Tuning a nanobody against a DUF952 protein

The target is a DUF952 domain-containing protein from Xanthomonadales, and the binder is a nanobody. All structures and outcomes here come from computation, with nothing measured at the bench. Numbering runs sequentially along each chain, not by an antibody scheme.

Target: MITSSGPRPAHIFHFADATQWAEQRLCGEYAPPGWEREGFIHCATAEQIPGVAQRHLQGRTNLLRLTLAAADLGDCLRYDWSEASGDWYPHVYSPIPVSAVCAAEIFLPEQGSVA

Starting nanobody: QVQLQESGGGLVAAGGSLRLSCAASGNTSNIAIMGWYRQAPGKERELVASIISGGKTGYADSVKGRFTISRDNAKNTVYLAMASLKPEDTAVYYCAAIVARYPRGSSRIRDISAYWGQGTQVTVSS

Backbone model:
Amino acid sequence: MITSSGPRPAHIFHFADATQWAEQRLCGEYAPPGWEREGFIHCATAEQIPGVAQRHLQGRTNLLRLTLAAADLGDCLRYDWSEASGDWYPHVYSPIPVSAVCAAEIFLPEQGSVA
Amino acid sequence: QVQLQESGGGLVAAGGSLRLSCAASGNTSNIAIMGWYRQAPGKERELVASIISGGKTGYADSVKGRFTISRDNAKNTVYLAMASLKPEDTAVYYCAAIVARYPRGSSRIRDISAYWGQGTQVTVSS
């Protein structure tokens, strides 16, 4: 366990370009372009979404919020410390199987909500 | 199904202007996002501008202040007004439409599909 023994949420979230998701889901898994350079895909807990939206997503109109079932990610899901944010963030160390995606919803970052 | 037809590309001198159009036809009732992407030779396709059904627009940093996306809601047509064009804007420009549907009235999982036009060439000469 990377964090303390506190509970882990059942769902985590990833923000994808809508066209990338629409195309890649047909192949059975999704990863954003260039994810291989870091070796993981950035995700957030529900509580972390407002901060992620404020810092990284403002002005974007092409976003989907993907809801991921943590149980379906297995050992590829890890929580890593972010010095910049002072918190533990969920990272997925493989492409995300489409079967782990419970919802894909248009996200409006200025409102912090799905459409 | 949605069909997209781009027009308005061509050759233009640096500093010039062009206006691209993209008309959507077919089953257009659930189009949630329309936008413009471009692809230069040897590069990945990149988002240029998009507009959501409520009218909010977004732009790539490289085009902010020079390009304007707009929509004619009655005609399901989006436009890209390009001003102060630079040689690095040379690319094939593609219109994209994102359709979001509920498969059986479920509110939990939307069916998200992307539709693309054939592309229109923009060439900016120095």

The starting design holds a target loop, with CDR2 residues Ser50, Ile52 and Lys56 against the target's Thr61, and CDR1 Ile33 and framework Leu47 against its Asn62. CDR3 and framework residues Tyr37 and Trp116 cover the target helix spanning Ala18 to Arg25. Each mutant is built on the baseline, the best design so far, and compared with it.

1. What happens to affinity with phenylalanine in place of the binder's Ile51 and arginine in place of Gly58? Result: predicted affinity falls sharply. Both original CDR2 residues only graze the target near Thr61, and the mutant finds no convincing binding position. Added bulk may distort or crowd CDR2, though either substitution could be responsible.

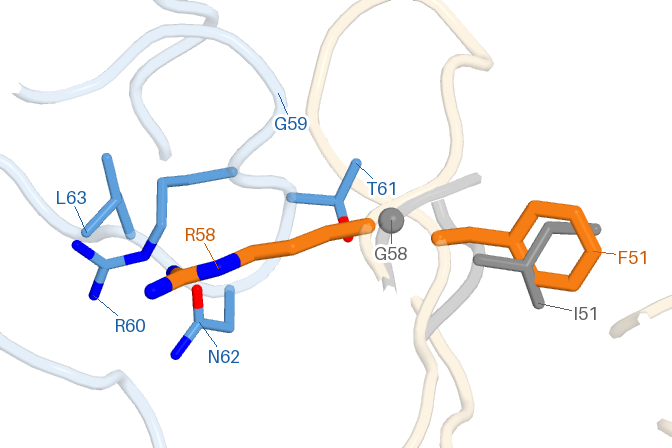
Phe51 and Arg58 laid onto the baseline pose near target Thr61, with old side chains gray, new ones orange and target residues blue. In every panel, a dashed line is a polar contact in that particular model; the text follows the consensus of the predictions, so the two can differ.

2. What are glutamate in place of the binder's Thr57 and leucine in place of Arg110 likely to do to binding? Result: they are predicted to enhance it. Arg110 has no lasting contact, whereas leucine pairs its backbone with the target's Ala104 and packs against Glu105 and Ile106. A nonpolar side chain plausibly suits this strand, while position 57 stays peripheral. The pair is not tested separately, and both enter the baseline.

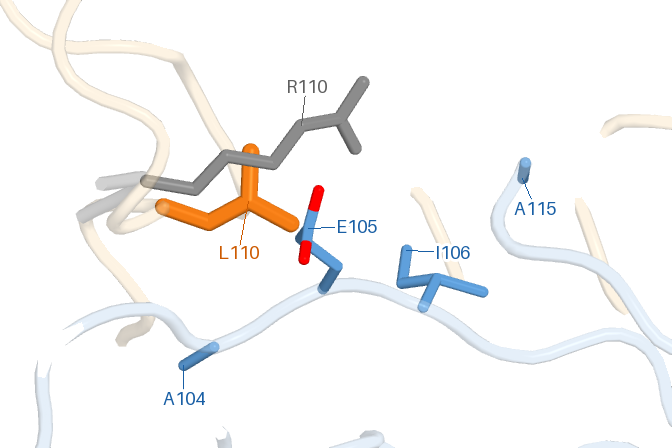
Leucine in place of Arg110, with target Ala104, Glu105 and Ile106.

3. Do isoleucine in place of the binder's Arg108 and valine in place of Ala114 favour binding or disfavour it? Result: they favour it, by prediction. Arg108 forms a salt bridge with the target's Glu105 but sits near its positive Arg65; isoleucine only brushes the strand. Valine extends alanine's contact with target Thr19 to Ala22 and Glu23. Less repulsion and fuller helix packing may outweigh losing that bridge and another between binder Lys56 and target Glu110. Both substitutions are kept.

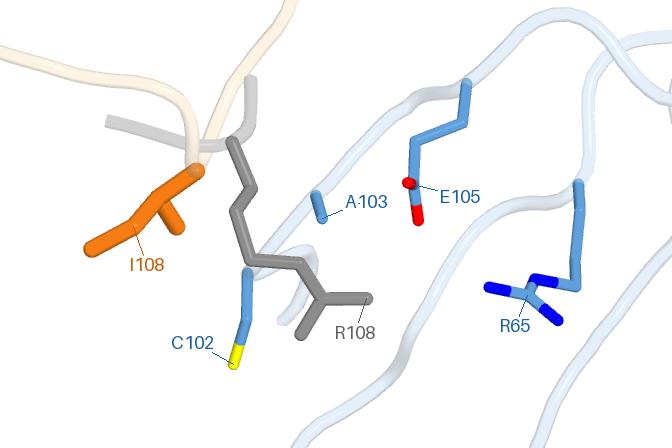
Isoleucine in place of Arg108, with target Arg65, Ala103 and Glu105.

4. Are leucine in place of the binder's Ile52 and glycine in place of Lys56 tolerated without loss of affinity? Result: no, much of the predicted affinity is lost. Both original side chains rest on the target's Thr61, with Ile52 also reaching its Leu108 and Lys56 its Glu110. The mutant cannot be placed reliably, perhaps because reshaping one side chain and removing the other uncovers Thr61.

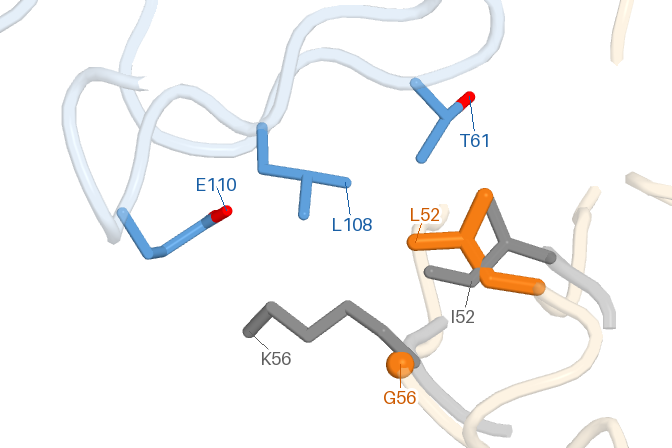
Leu52 and Gly56 in the binder, with target Thr61, Leu108 and Glu110.

5. How do asparagine in place of the binder's Ser50 and aspartate in place of Glu57 affect affinity? Result: computed affinity decreases greatly. Ser50 hydrogen-bonds to the target's Thr61, while Glu57 hardly meets the target. No dependable complex emerges. A poor fit for the larger asparagine is the likelier explanation, though unproven.

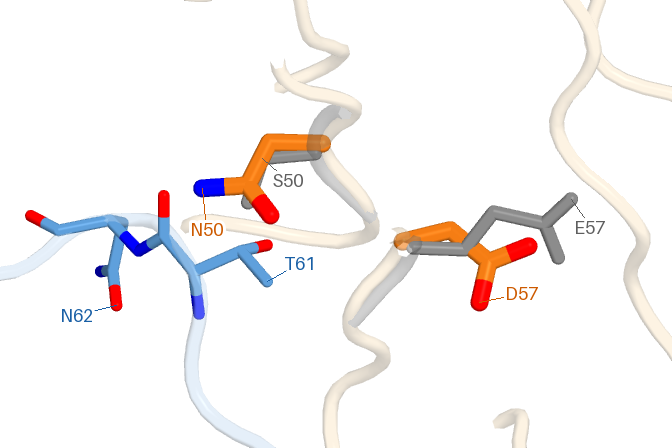
Asn50 and Asp57 laid onto the baseline pose beside target Thr61 and Asn62.

6. What happens to affinity with alanine in place of the binder's Pro103 and valine in place of Ile112? Result: predicted affinity rises sharply. Neither residue at 103 holds a contact. Valine keeps isoleucine's packing on target Ala22 and backbone hydrogen bond to Arg25, but trades packing on Leu64 for Arg25. Binder Ile33, Lys56 and Tyr102 gain contacts with target Ile106, Leu108 and Ala115, respectively. Losses include binder Leu110's backbone bond and the salt bridge from binder Arg45 to target Glu23. Removing the proline and trimming a side chain may let CDR3 settle differently. Both join the baseline.

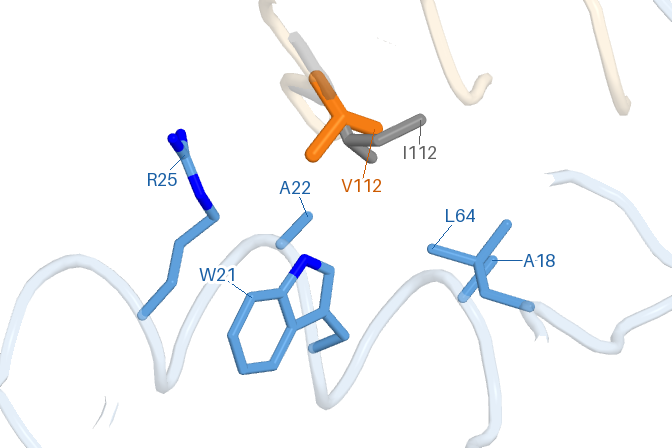
Valine in place of Ile112, with target Ala22, Arg25 and Leu64.

7. What are isoleucine in place of the binder's Lys56 and asparagine in place of Ser107 likely to do to binding? Result: they are expected to diminish it. Isoleucine loosens lysine's packing on target Thr61 and Leu108. Asparagine gives up serine's hydrogen bond to target Glu105 and packing on Ser113 and Val114, resting on Ala115 instead. Binder Val112 also loses its bond to target Arg25. Lysine's reach and serine's hydroxyl may both matter.

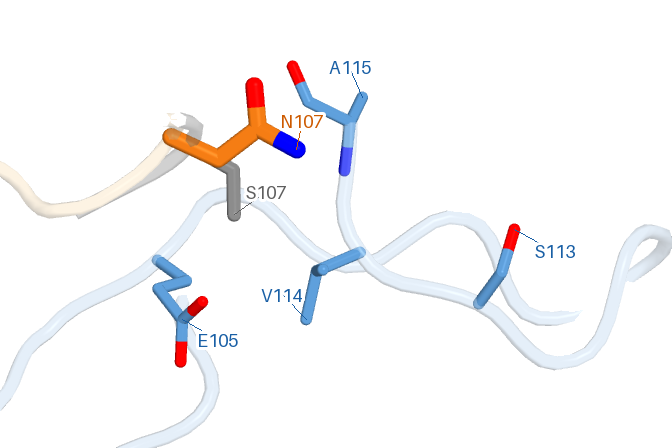
Asparagine in place of Ser107, with target Glu105, Ser113, Val114 and Ala115.

8. Do histidine in place of the binder's Ser50 and serine in place of Gly58 favour binding or disfavour it? Result: they strongly disfavour it in the model. Histidine abandons Ser50's hydrogen bonds with target Thr61 and leans on Asn62. Ser58 still bonds to Thr61, but glycine's backbone bond is gone, as is the bond from binder Tyr37 to target Asp17. Larger side chains seem to disturb a close fit around the loop.

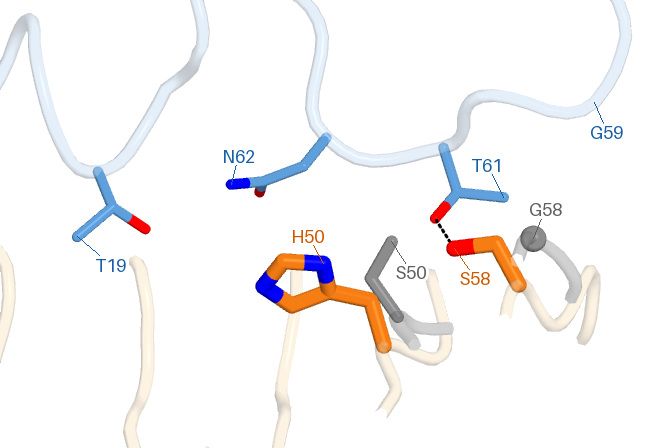
His50 and Ser58 in the binder, with target Gly59, Thr61 and Asn62.

9. Are threonine in place of the binder's Ser107 and valine in place of Ile108 tolerated without loss of affinity? Result: yes, predicted affinity is essentially unchanged. Threonine retains a hydroxyl and the hydrogen bond to target Glu105. Valine packs on Glu105 as isoleucine does, and adds Ala103. These conservative substitutions appear to do the same jobs, and the baseline stays.

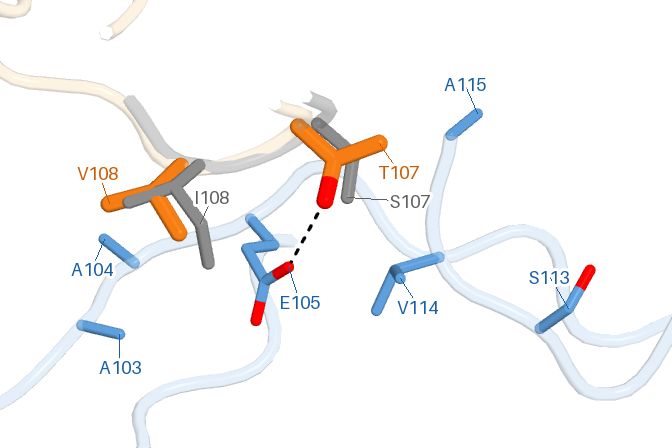
Thr107 and Val108 in the binder, with target Ala103, Glu105 and Val114.

10. How do lysine in place of the binder's Tyr102 and leucine in place of Ile109 affect affinity? Result: there is no discernible computed effect. Lysine largely gives up tyrosine's packing on target Ala115. Leucine preserves the backbone hydrogen bond with target Ala104 and shifts its packing from Glu105 to Ile106. Backbone pairing may count for more here than exact side-chain shape. Neither is kept.

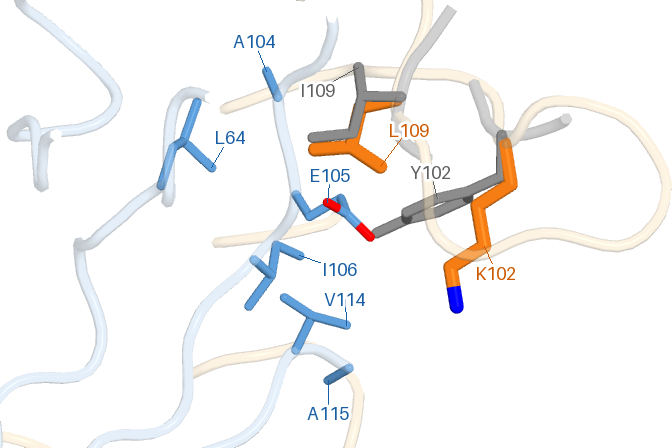
Lys102 and Leu109 in the binder, with target Ala104, Ile106 and Ala115.

11. What happens to affinity with histidine in place of the binder's Ile108 and valine in place of Ser113? Result: predicted affinity holds steady. Histidine makes only glancing contact with target Glu105, where isoleucine packs, and both residues at 113 just skim target Ala22. These positions seem permissive, and the baseline is unchanged.

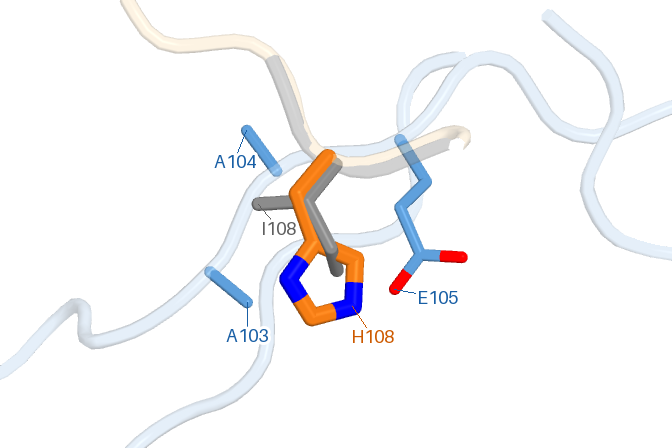
Histidine in place of Ile108, with target Ala103, Ala104 and Glu105.

12. What are valine in place of the binder's Ile109 and aspartate in place of Leu110 likely to do to binding? Result: they are predicted to diminish it. Valine keeps the backbone bond with target Ala104 but loses the packing on Ala104 and Glu105, suggesting it is too short. Aspartate, like leucine in this baseline, scarcely reaches target Arg25 and forms no salt bridge; its share of the loss is unclear.

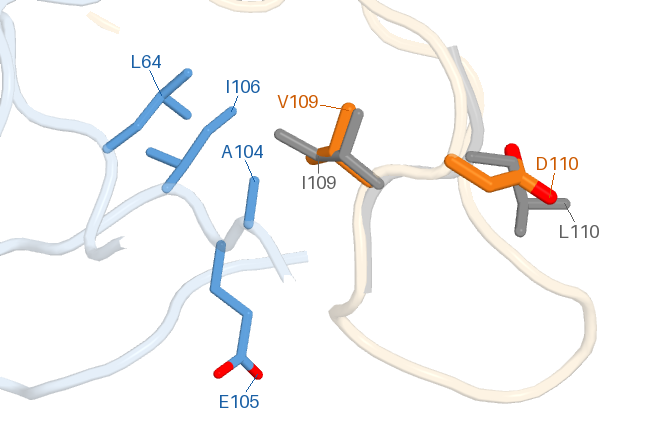
Val109 and Asp110 in the binder, with target Ala104, Glu105 and Ile106.

13. Do aspartate in place of the binder's Gly58 and threonine in place of Ser107 favour binding or disfavour it? Result: they heavily disfavour predicted binding. Aspartate gains a salt bridge with target Arg60 but loses glycine's backbone bond to Thr61, and binder Ile52 and Lys56 leave target Leu108. Thr107 behaves as in mutant 9, where it is tolerated, so suspicion falls on Asp58.

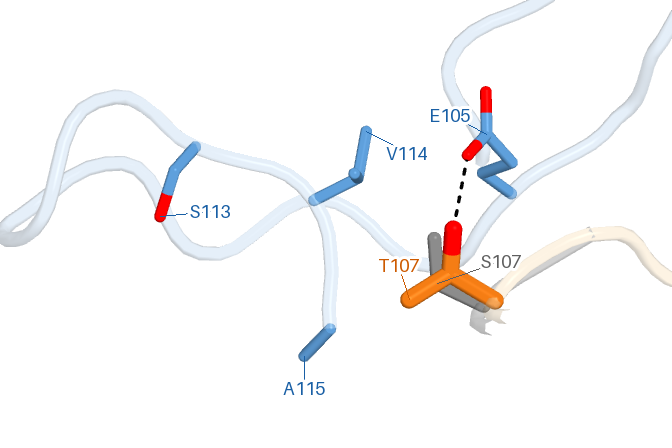
Threonine in place of Ser107, with target Glu105, Val114 and Ala115.

14. Are alanine in place of the binder's Gly58 and methionine in place of Leu110 tolerated without loss of affinity? Result: no, the predicted loss is large. Methionine stays as marginal to target Arg25 as leucine. Alanine packs on target Thr61, but the backbone bonds to Thr61 from binder positions 50 and 58 vanish, along with packing on it by Ile52 and Lys56. Even a methyl group may be too much here.

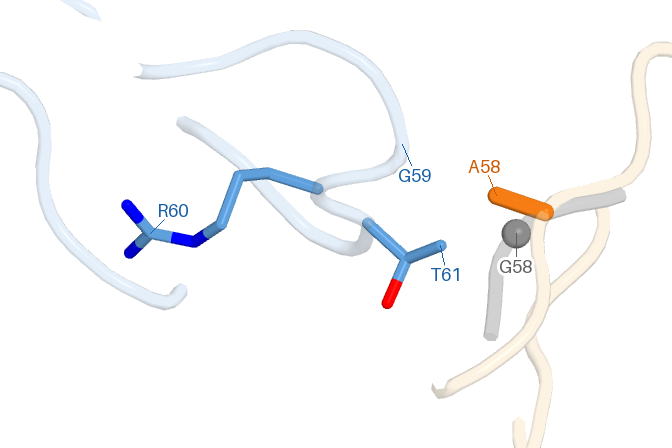
Alanine in place of Gly58, with target Gly59, Arg60 and Thr61.

15. How do lysine in place of the binder's Ala32 and glutamate in place of Ile33 affect affinity? Result: computed affinity decreases steeply. In the baseline, Ile33 packs on target Asn62 and Ile106, and Ala32 lies at the fringe of Ile106. The mutant has no credible binding position, possibly because charged groups suit this partly hydrophobic patch poorly.

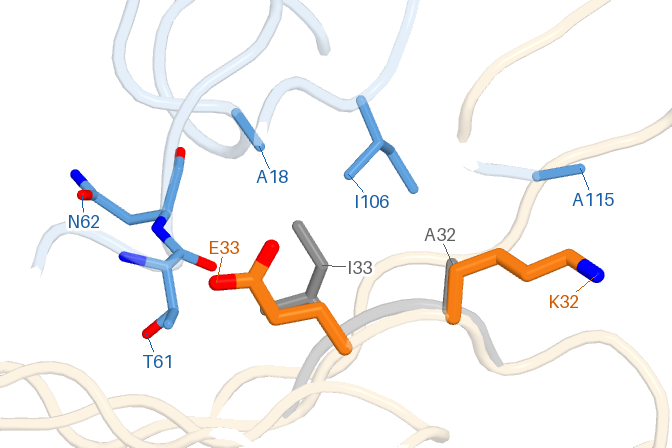
Lys32 and Glu33 laid onto the baseline pose near target Asn62 and Ile106.

The best design is mutant 6, carrying Glu57, Ala103, Ile108, Leu110, Val112 and Val114. It has a confidently modelled interface and is predicted to bind far better than the starting nanobody.

Final nanobody: QVQLQESGGGLVAAGGSLRLSCAASGNTSNIAIMGWYRQAPGKERELVASIISGGKEGYADSVKGRFTISRDNAKNTVYLAMASLKPEDTAVYYCAAIVARYARGSSIILDVSVYWGQGTQVTVSS

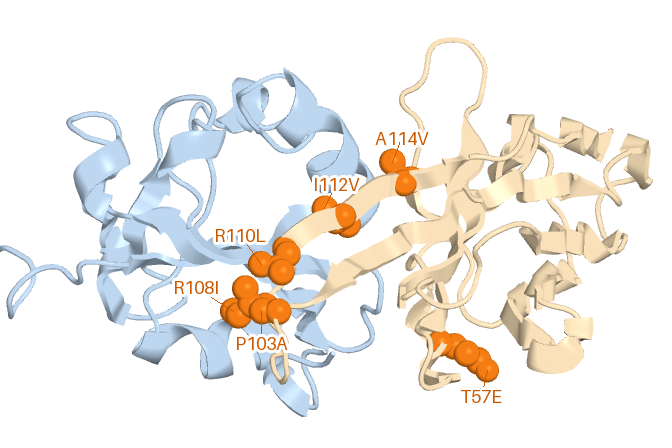
The final complex, with the target pale blue, the binder pale orange and side chains that differ from the start as orange spheres.

So what does this target want? At its Thr61 loop, the predictions favour a binder with small, hydrogen-bonding Ser50, no side chain at 58, and Ile52 and Lys56 packed alongside, with hydrophobic Ile33 nearby. Along the target's Ala103 to Ile106 strand, they favour serine or threonine at binder position 107, and isoleucine or leucine at 109 with its backbone paired to target Ala104. On the helix, they favour compact valines at binder positions 112 and 114, with Tyr37, Ile98 and Trp116 retained. Binder positions 102, 108 and 113 look more forgiving, although the gains come with replacing Arg108, Arg110 and Pro103.

Because substitutions come in pairs, these individual preferences remain inferences. The predictions argue most against enlarging binder positions 50 and 58, putting charges at 32 and 33, and accepting a new salt bridge at the cost of the close fit around the target's Thr61.